# Nanobody substitutions against a bacterial helix-turn-helix protein

The target is a bacterial helix-turn-helix type 11 domain-containing protein.

Target sequence: MTRRSQRAFFRKIYLAWLIDNGRHNLRTLQEKTGMPRRTLQDSLKDLEDIGIRCIFEQSNGERNNCGLYRVMDWGPIRRSWVRSNLLLLKEELEQ

Starting nanobody binder, numbered sequentially along the chain: QVQLVESGGGLVQAGGSLKVSCAASGRDIGEYRMAWFRQAPGKEREFVSGITTVGKTYYADSVKGRFTISRDNTKNTVSLQMDSLKPEDTAVYYCAALVAPFKPIRNPDNYDYWGQGTQVTVSS

A model of the two together, with the target as the first chain:
């Protein structure tokens, strides 16, 4: 796996982990990651390429439609592996 | 939103030591990659040192072995201990916070929040 390919994979894993461990819509994910909106949307779509099913759960609130992303299925990715390797992922991503 | 305030700048003789600190408010600094940048008159802002959310540290070549970055999550501060100071270290020192985990730590354009700076002057 190339370094660019590995970083792209780790980025997707980390994005899914953020969603699974917090309350996030597109705006809060942009704030948390600093990713341009289009890049973030593409990355969320691309989670399916690694087998992670992530949906946007819309809610009908009193003010505006609010919604949050939710990881429905981690697919072949073990959640425990992600948790145990968060430091490694961050180290590779935060250079 | 996080707000950053630097302190501890001043005048020091060459060969001396100084510690600058950056106090954060509004958010926990453990959530950000933090860095010090400096800007001397007539020069571009340059990377001095950084610390990641997992504690890995980075230094510009010109300060390696002389400067030490540290973070105190209890006090919500990041500090830069500067030893063996040289006149070339004279600059305004800025604290900065980087939200994006995927952008290079050394590039000032990647940083989202900045302090107002503290002057460090090293006399010969």

All structures and binding effects here are computed rather than measured, so they may be mistaken.

## CDR1, CDR2 and the target's C-terminal end

Round 1 makes R33K in the starting binder, which serves as the template, the best design so far. R33, in CDR1, lies against target E94 and hydrogen-bonds to its backbone. Predicted binding is reduced, and the variant cannot be placed reliably on the target. Lysine keeps the positive charge, so arginine's longer reach and branched hydrogen-bonding group probably matter.

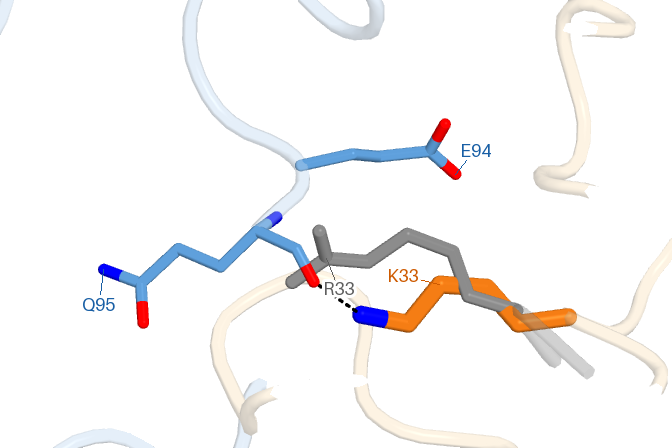
R33K near target E94 and Q95, with the old side chain gray, the new one orange and target residues blue. Each close-up shows one of several predicted models, with close polar atoms joined by dashes; a bond that most other predictions lack is treated as absent in the text.

Round 2 tries T52H in CDR2, where the threonine also rests against target E94. The substitution is expected to hurt, and no dependable pose emerges. A histidine ring may be too bulky for a site that a compact side chain already fills.

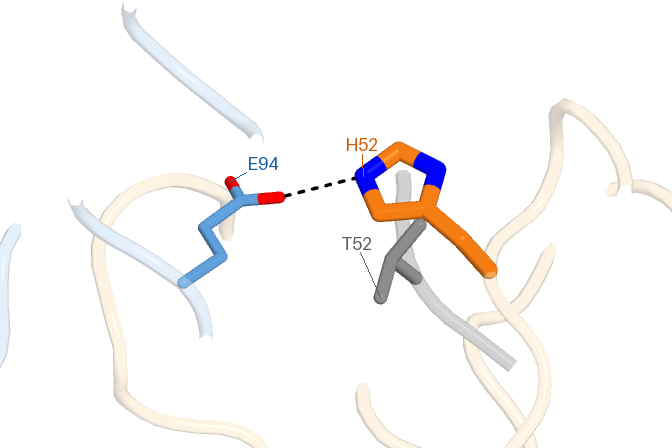
T52H beside target E94.

In round 3, K56Y replaces a CDR2 lysine that has no lasting contact with the target. Predicted binding is reduced, with the complex left uncertain. The contacts do not explain this result.

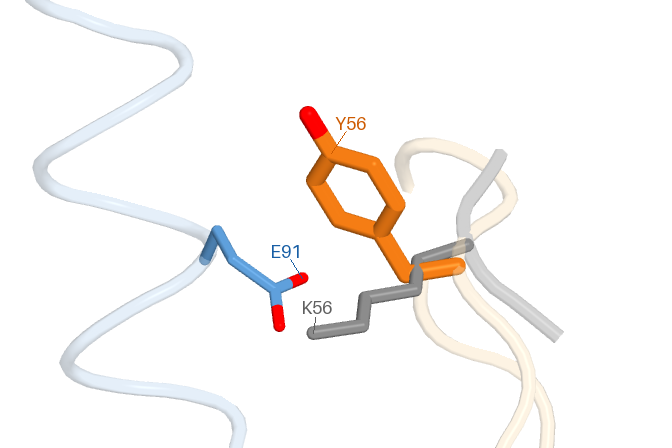
K56Y with target E91.

Round 4 combines R33D, T53L and I105T. Binder R33 and T53 both touch and hydrogen-bond to target E94, T53 through side chain and backbone alike. I105, in CDR3, lies along target Q95 and shares a backbone hydrogen bond with it. The set is expected to hurt and gives no trustworthy pose. Aspartate brings negative charge toward a glutamate and leucine removes a hydroxyl, but no single substitution can be blamed.

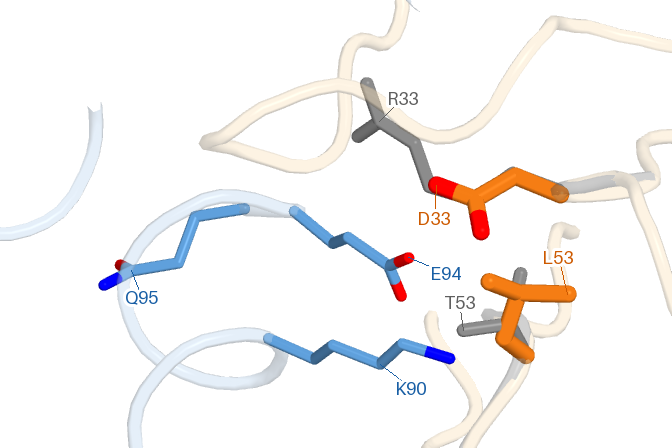
T53L and R33D overlaid on the template's pose, with target K90, E94 and Q95.

Round 5 returns to the threonine resting on target E94, with T52N. Predicted binding is reduced, and the binder's placement is unresolved. Since both asparagine and histidine can hydrogen-bond, polarity alone seems insufficient here; threonine's short, branched shape may be what fits.

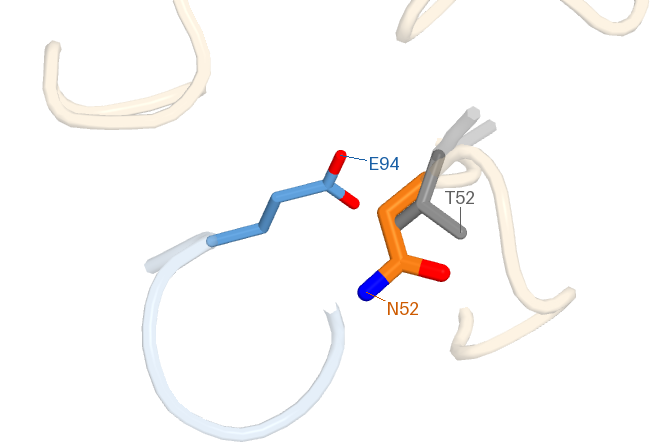
T52N beside target E94.

Round 6 makes Y58G, removing a CDR2 tyrosine that only grazes target Q95. This is expected to hurt, and no clear binding arrangement remains. So light a contact is a thin explanation, though glycine could also loosen the strand that supports the loop.

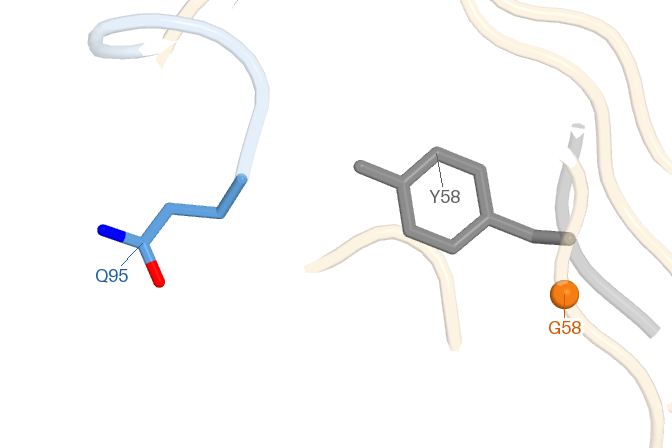
Y58G near target Q95.

## CDR3 and the rim of the interface

Round 7 brings together T53V, A100I and P101K. T53 hydrogen-bonds to target E94, while A100 brushes target K32, T33 and G34. P101 sits against target Y14 and T33 and has a backbone hydrogen bond with E94. Predicted binding is reduced, with no reliable pose. Valine lacks the hydroxyl of T53, and the larger CDR3 side chains may crowd the surface, but these effects cannot be separated.

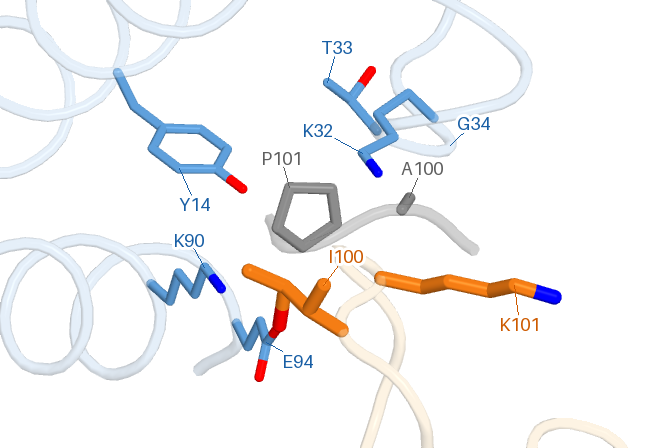
P101K and A100I among target Y14, K32, T33, G34, K90 and E94.

Round 8 alters CDR3 with V99A, A100R and F102G. V99 and A100 skim the target between E31 and G34, whereas F102 nestles among target R11, Y14, M35 and L93. Together the substitutions are expected to hurt, and the docking becomes uncertain. Losing a well-surrounded aromatic ring is a plausible cause, although the other changes could contribute.

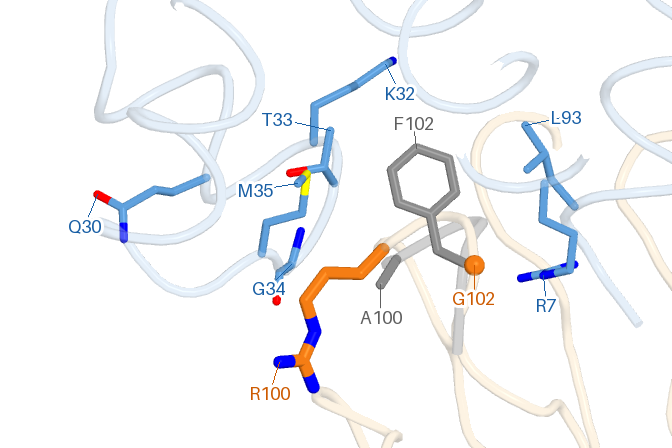
F102G and A100R overlaid on the template's pose, with target residues including K32, T33, M35 and L93.

In round 9, Y58W enlarges the ring that grazes target Q95. Predicted binding is reduced, and the model settles on no convincing complex. With both glycine and tryptophan disfavored, tyrosine may have the size that suits its surroundings.

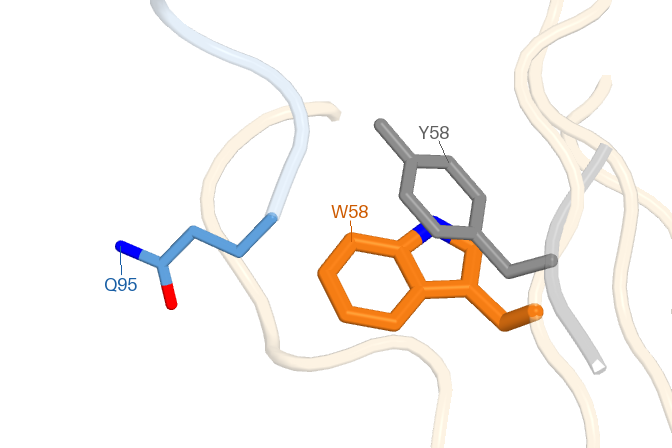
Y58W near target Q95.

Round 10 tests G30S at a CDR1 position with no persistent target contact. Predicted binding is essentially unchanged. The serine also stays clear of the target, and a new contact between binder V54 and target E91 brings no evident benefit. The template keeps its glycine.

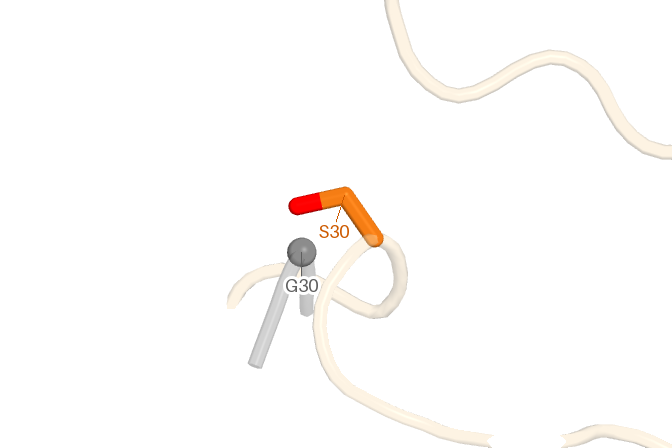
G30S, with no target residue close enough to be drawn.

Round 11 reverses a charge with K56E, at the lysine that lacks a stable target partner. The substitution is expected to hurt, leaving the pose in doubt. Tyrosine and glutamate both remove a positive charge, so longer-range attraction to acidic target residues such as E91 is a possible explanation, though no contact confirms it.

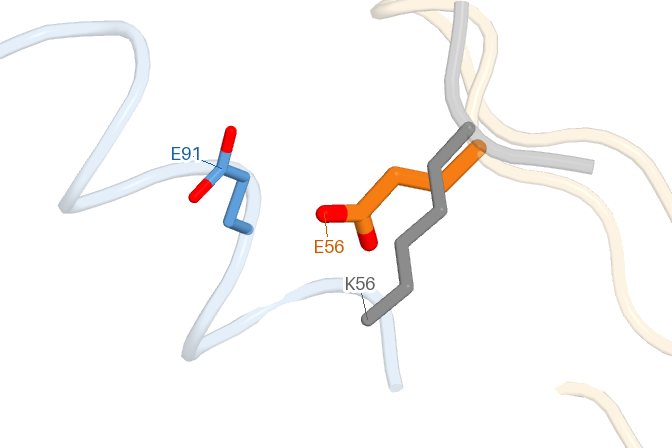
K56E with target E91.

Round 12 makes E31D, T52Y and F102Y. The binder's E31 has no regular target contact, T52 touches target E94, and F102 lies among target R11, Y14, M35 and L93. Predicted binding is reduced, without a credible pose. Other replacements of T52 are already disfavored on their own, so this says little about whether position 102 tolerates a hydroxyl.

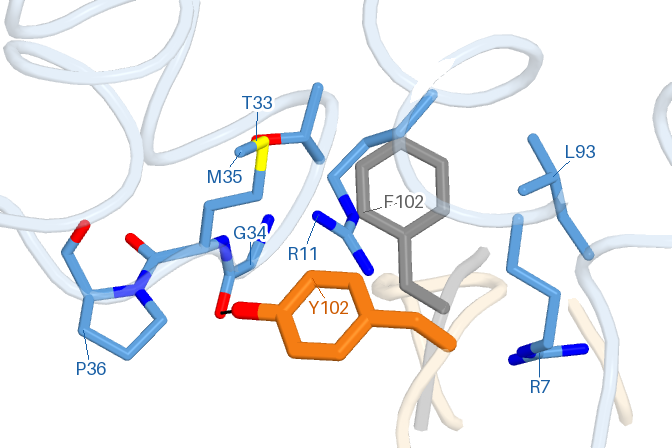
F102Y with target residues including R11, T33, M35 and L93.

## The CDR3 tip and target residues 31 to 35

Round 13 makes P101T alone. The proline contacts target Y14 and T33, and its backbone hydrogen-bonds with that of E94. Predicted binding is greatly improved, and this design becomes the template.

T101 still touches Y14 but trades the E94 bond for hydrogen bonds to the backbone of target K32, from both its own backbone and its side chain. Binder F102 also gains a backbone hydrogen bond with target T33. Proline has no amide hydrogen to donate and restricts the chain's shape, so replacing it probably lets CDR3 pair with the target's backbone. Lysine in round 7 also offered an amide hydrogen, but it is much longer and came with other substitutions.

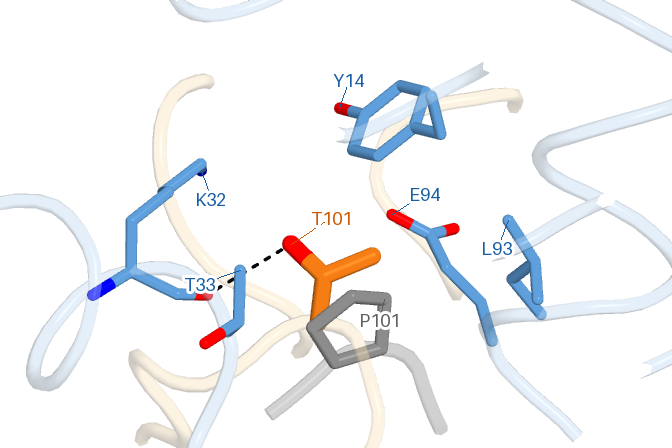
P101T among target Y14, K32, T33, L93 and E94.

Round 14 follows with T101V, replacing the threonine that touches target Y14 and hydrogen-bonds to K32. This is expected to help, and V101 is carried forward. Valine gives up the side-chain hydrogen bond but keeps the backbone one, and now fits against K32 as well as Y14. The hydroxyl thus appears dispensable. A methyl group in its place probably better suits the tyrosine ring and the hydrocarbon part of the lysine.

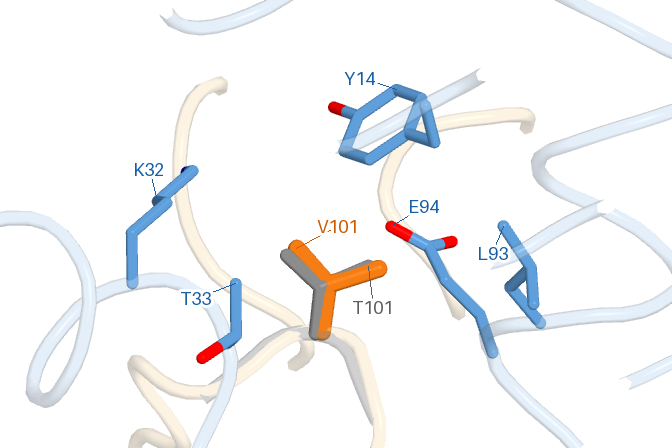
T101V among target Y14, K32, T33, L93 and E94.

## The contacts around target L93 to Q95 and E31

Round 15 tries R33K on the V101 template, where the arginine still touches target E94 and bonds to its backbone. Predicted binding is reduced. This time the variant can be placed: K33 contacts E94 but loses the backbone hydrogen bond, while binder T52 gains a hydrogen bond to E94. That gain apparently does not compensate, which supports the idea that arginine's geometry matters beyond its charge.

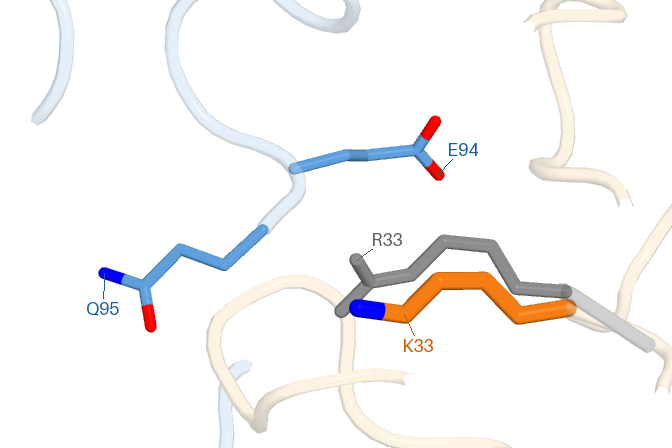
R33K near target E94 and Q95.

Round 16 makes F102I. The phenylalanine now contacts target R11, Y14, T33, M35 and L93, and bonds to T33 through the backbone. The substitution is expected to hurt badly. Isoleucine retains that bond and the contacts with R11, T33 and M35, but loses Y14 and L93. Being hydrophobic is apparently not enough, and the longer, flat ring is probably needed to reach across this pocket.

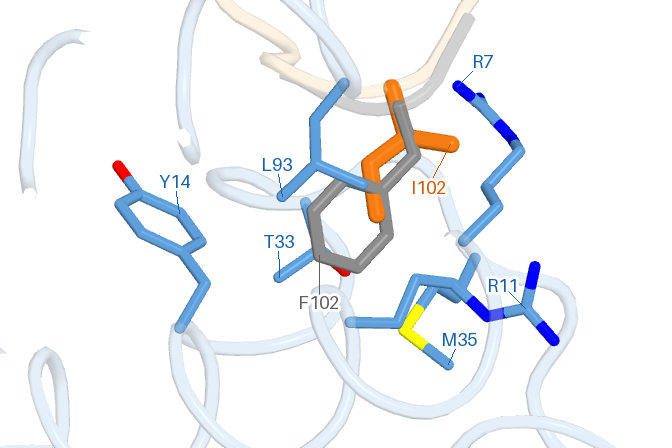
F102I among target R7, R11, Y14, T33, M35 and L93.

Round 17 combines Y58L, F102V and P104M. Binder Y58 and P104 touch target Q95 only lightly, while F102 fills the pocket between target R11 and L93. Predicted binding is sharply reduced, and no pose can be trusted. Valine is smaller still than isoleucine and could account for much of the loss, though it is not tested alone.

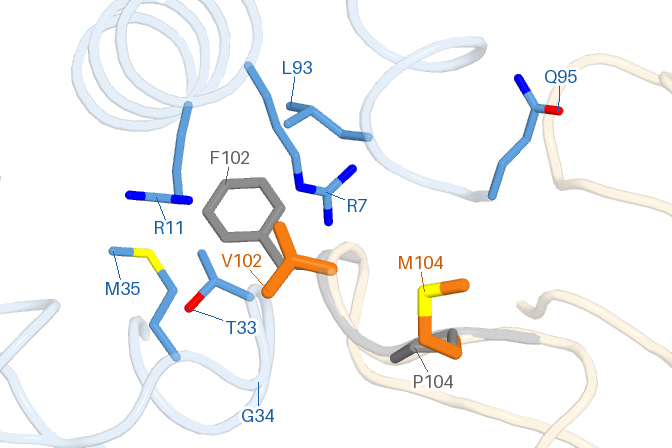
F102V and P104M with target residues including R11, M35, L93 and Q95.

Round 18 makes D28S, V99L and D109N. Neither D28 in CDR1 nor D109 in CDR3 keeps contact with the target, and V99 just brushes target E31 and K32. Predicted binding is improved, and all three substitutions enter the template. L99 settles against target E31, while S28 and N109 have no regular partners. Leucine's extra reach may fill a gap at the rim, but the binder also sheds two negative charges, so the credit cannot be assigned.

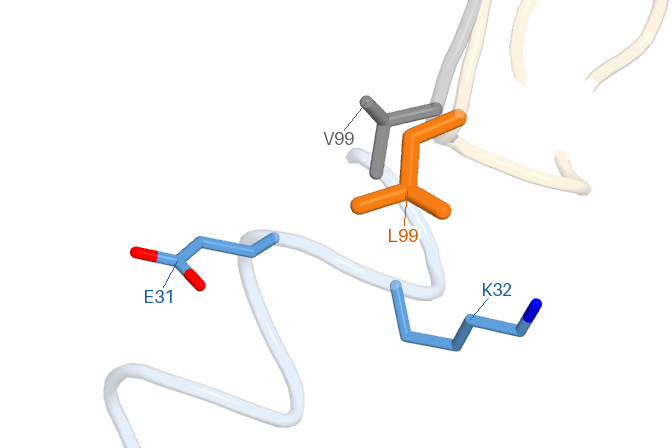
V99L beside target E31 and K32.

Round 19 tries R33Y, V54Y and F102D. R33 hydrogen-bonds to the backbone of target E94, V54 rests on target L87 and K90, and F102 occupies its pocket. The combination is expected to hurt severely, and the binder has no well-defined placement. Aspartate would put a charge into a largely nonpolar site, and the tyrosines may disturb the fit along the target's C-terminal helix. Their separate effects are unknown.

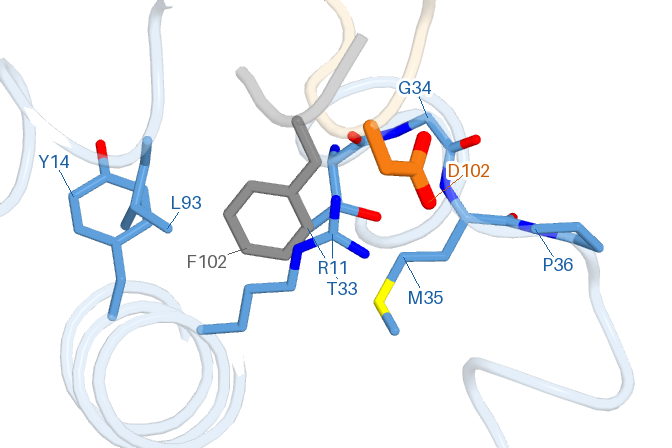
F102D overlaid on the template's pose, with target residues including R11, Y14, M35 and L93.

## What this target wants from a binder

The best design is the round 18 template, carrying D28S, V99L, P101V and D109N. Its predicted binding is greatly improved over the start, and its interface is modelled with confidence.

Final sequence: QVQLVESGGGLVQAGGSLKVSCAASGRSIGEYRMAWFRQAPGKEREFVSGITTVGKTYYADSVKGRFTISRDNTKNTVSLQMDSLKPEDTAVYYCAALLAVFKPIRNPNNYDYWGQGTQVTVSS

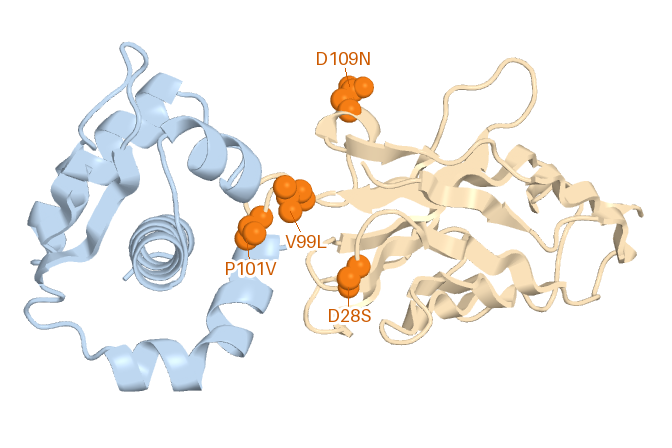
The final complex, with the target pale blue, the binder pale orange and side chains that differ from the start as orange spheres.

The predictions favor a CDR3 that pairs backbone to backbone with target K32 and T33. Binder position 101 does best with a small, branched side chain against Y14 and K32: valine ahead of threonine, and both far ahead of proline. Position 102 favors phenylalanine spanning target R11, Y14, T33, M35 and L93. Leucine at 99 against target E31 fits this picture, although its benefit is not isolated, and binder K103 adds contact with target G34.

At the target's C-terminal end, the predictions favor arginine at binder position 33 to reach the backbone of E94, and compact threonine at 52 beside it. Binder T53 hydrogen-bonds to K90 and E94, V54 covers L87 and K90, and I105 and Y58 lie against Q95. Positions 53, 54 and 105 change only in combinations, so their preferences are less certain.

The predictions argue against restoring proline at 101, exchanging the ring at 102 for a smaller side chain, shortening R33 to lysine or enlarging T52. They also favor keeping K56 and Y58, where the replacements tested alone are expected to hurt even though the starting residues make little or no direct contact.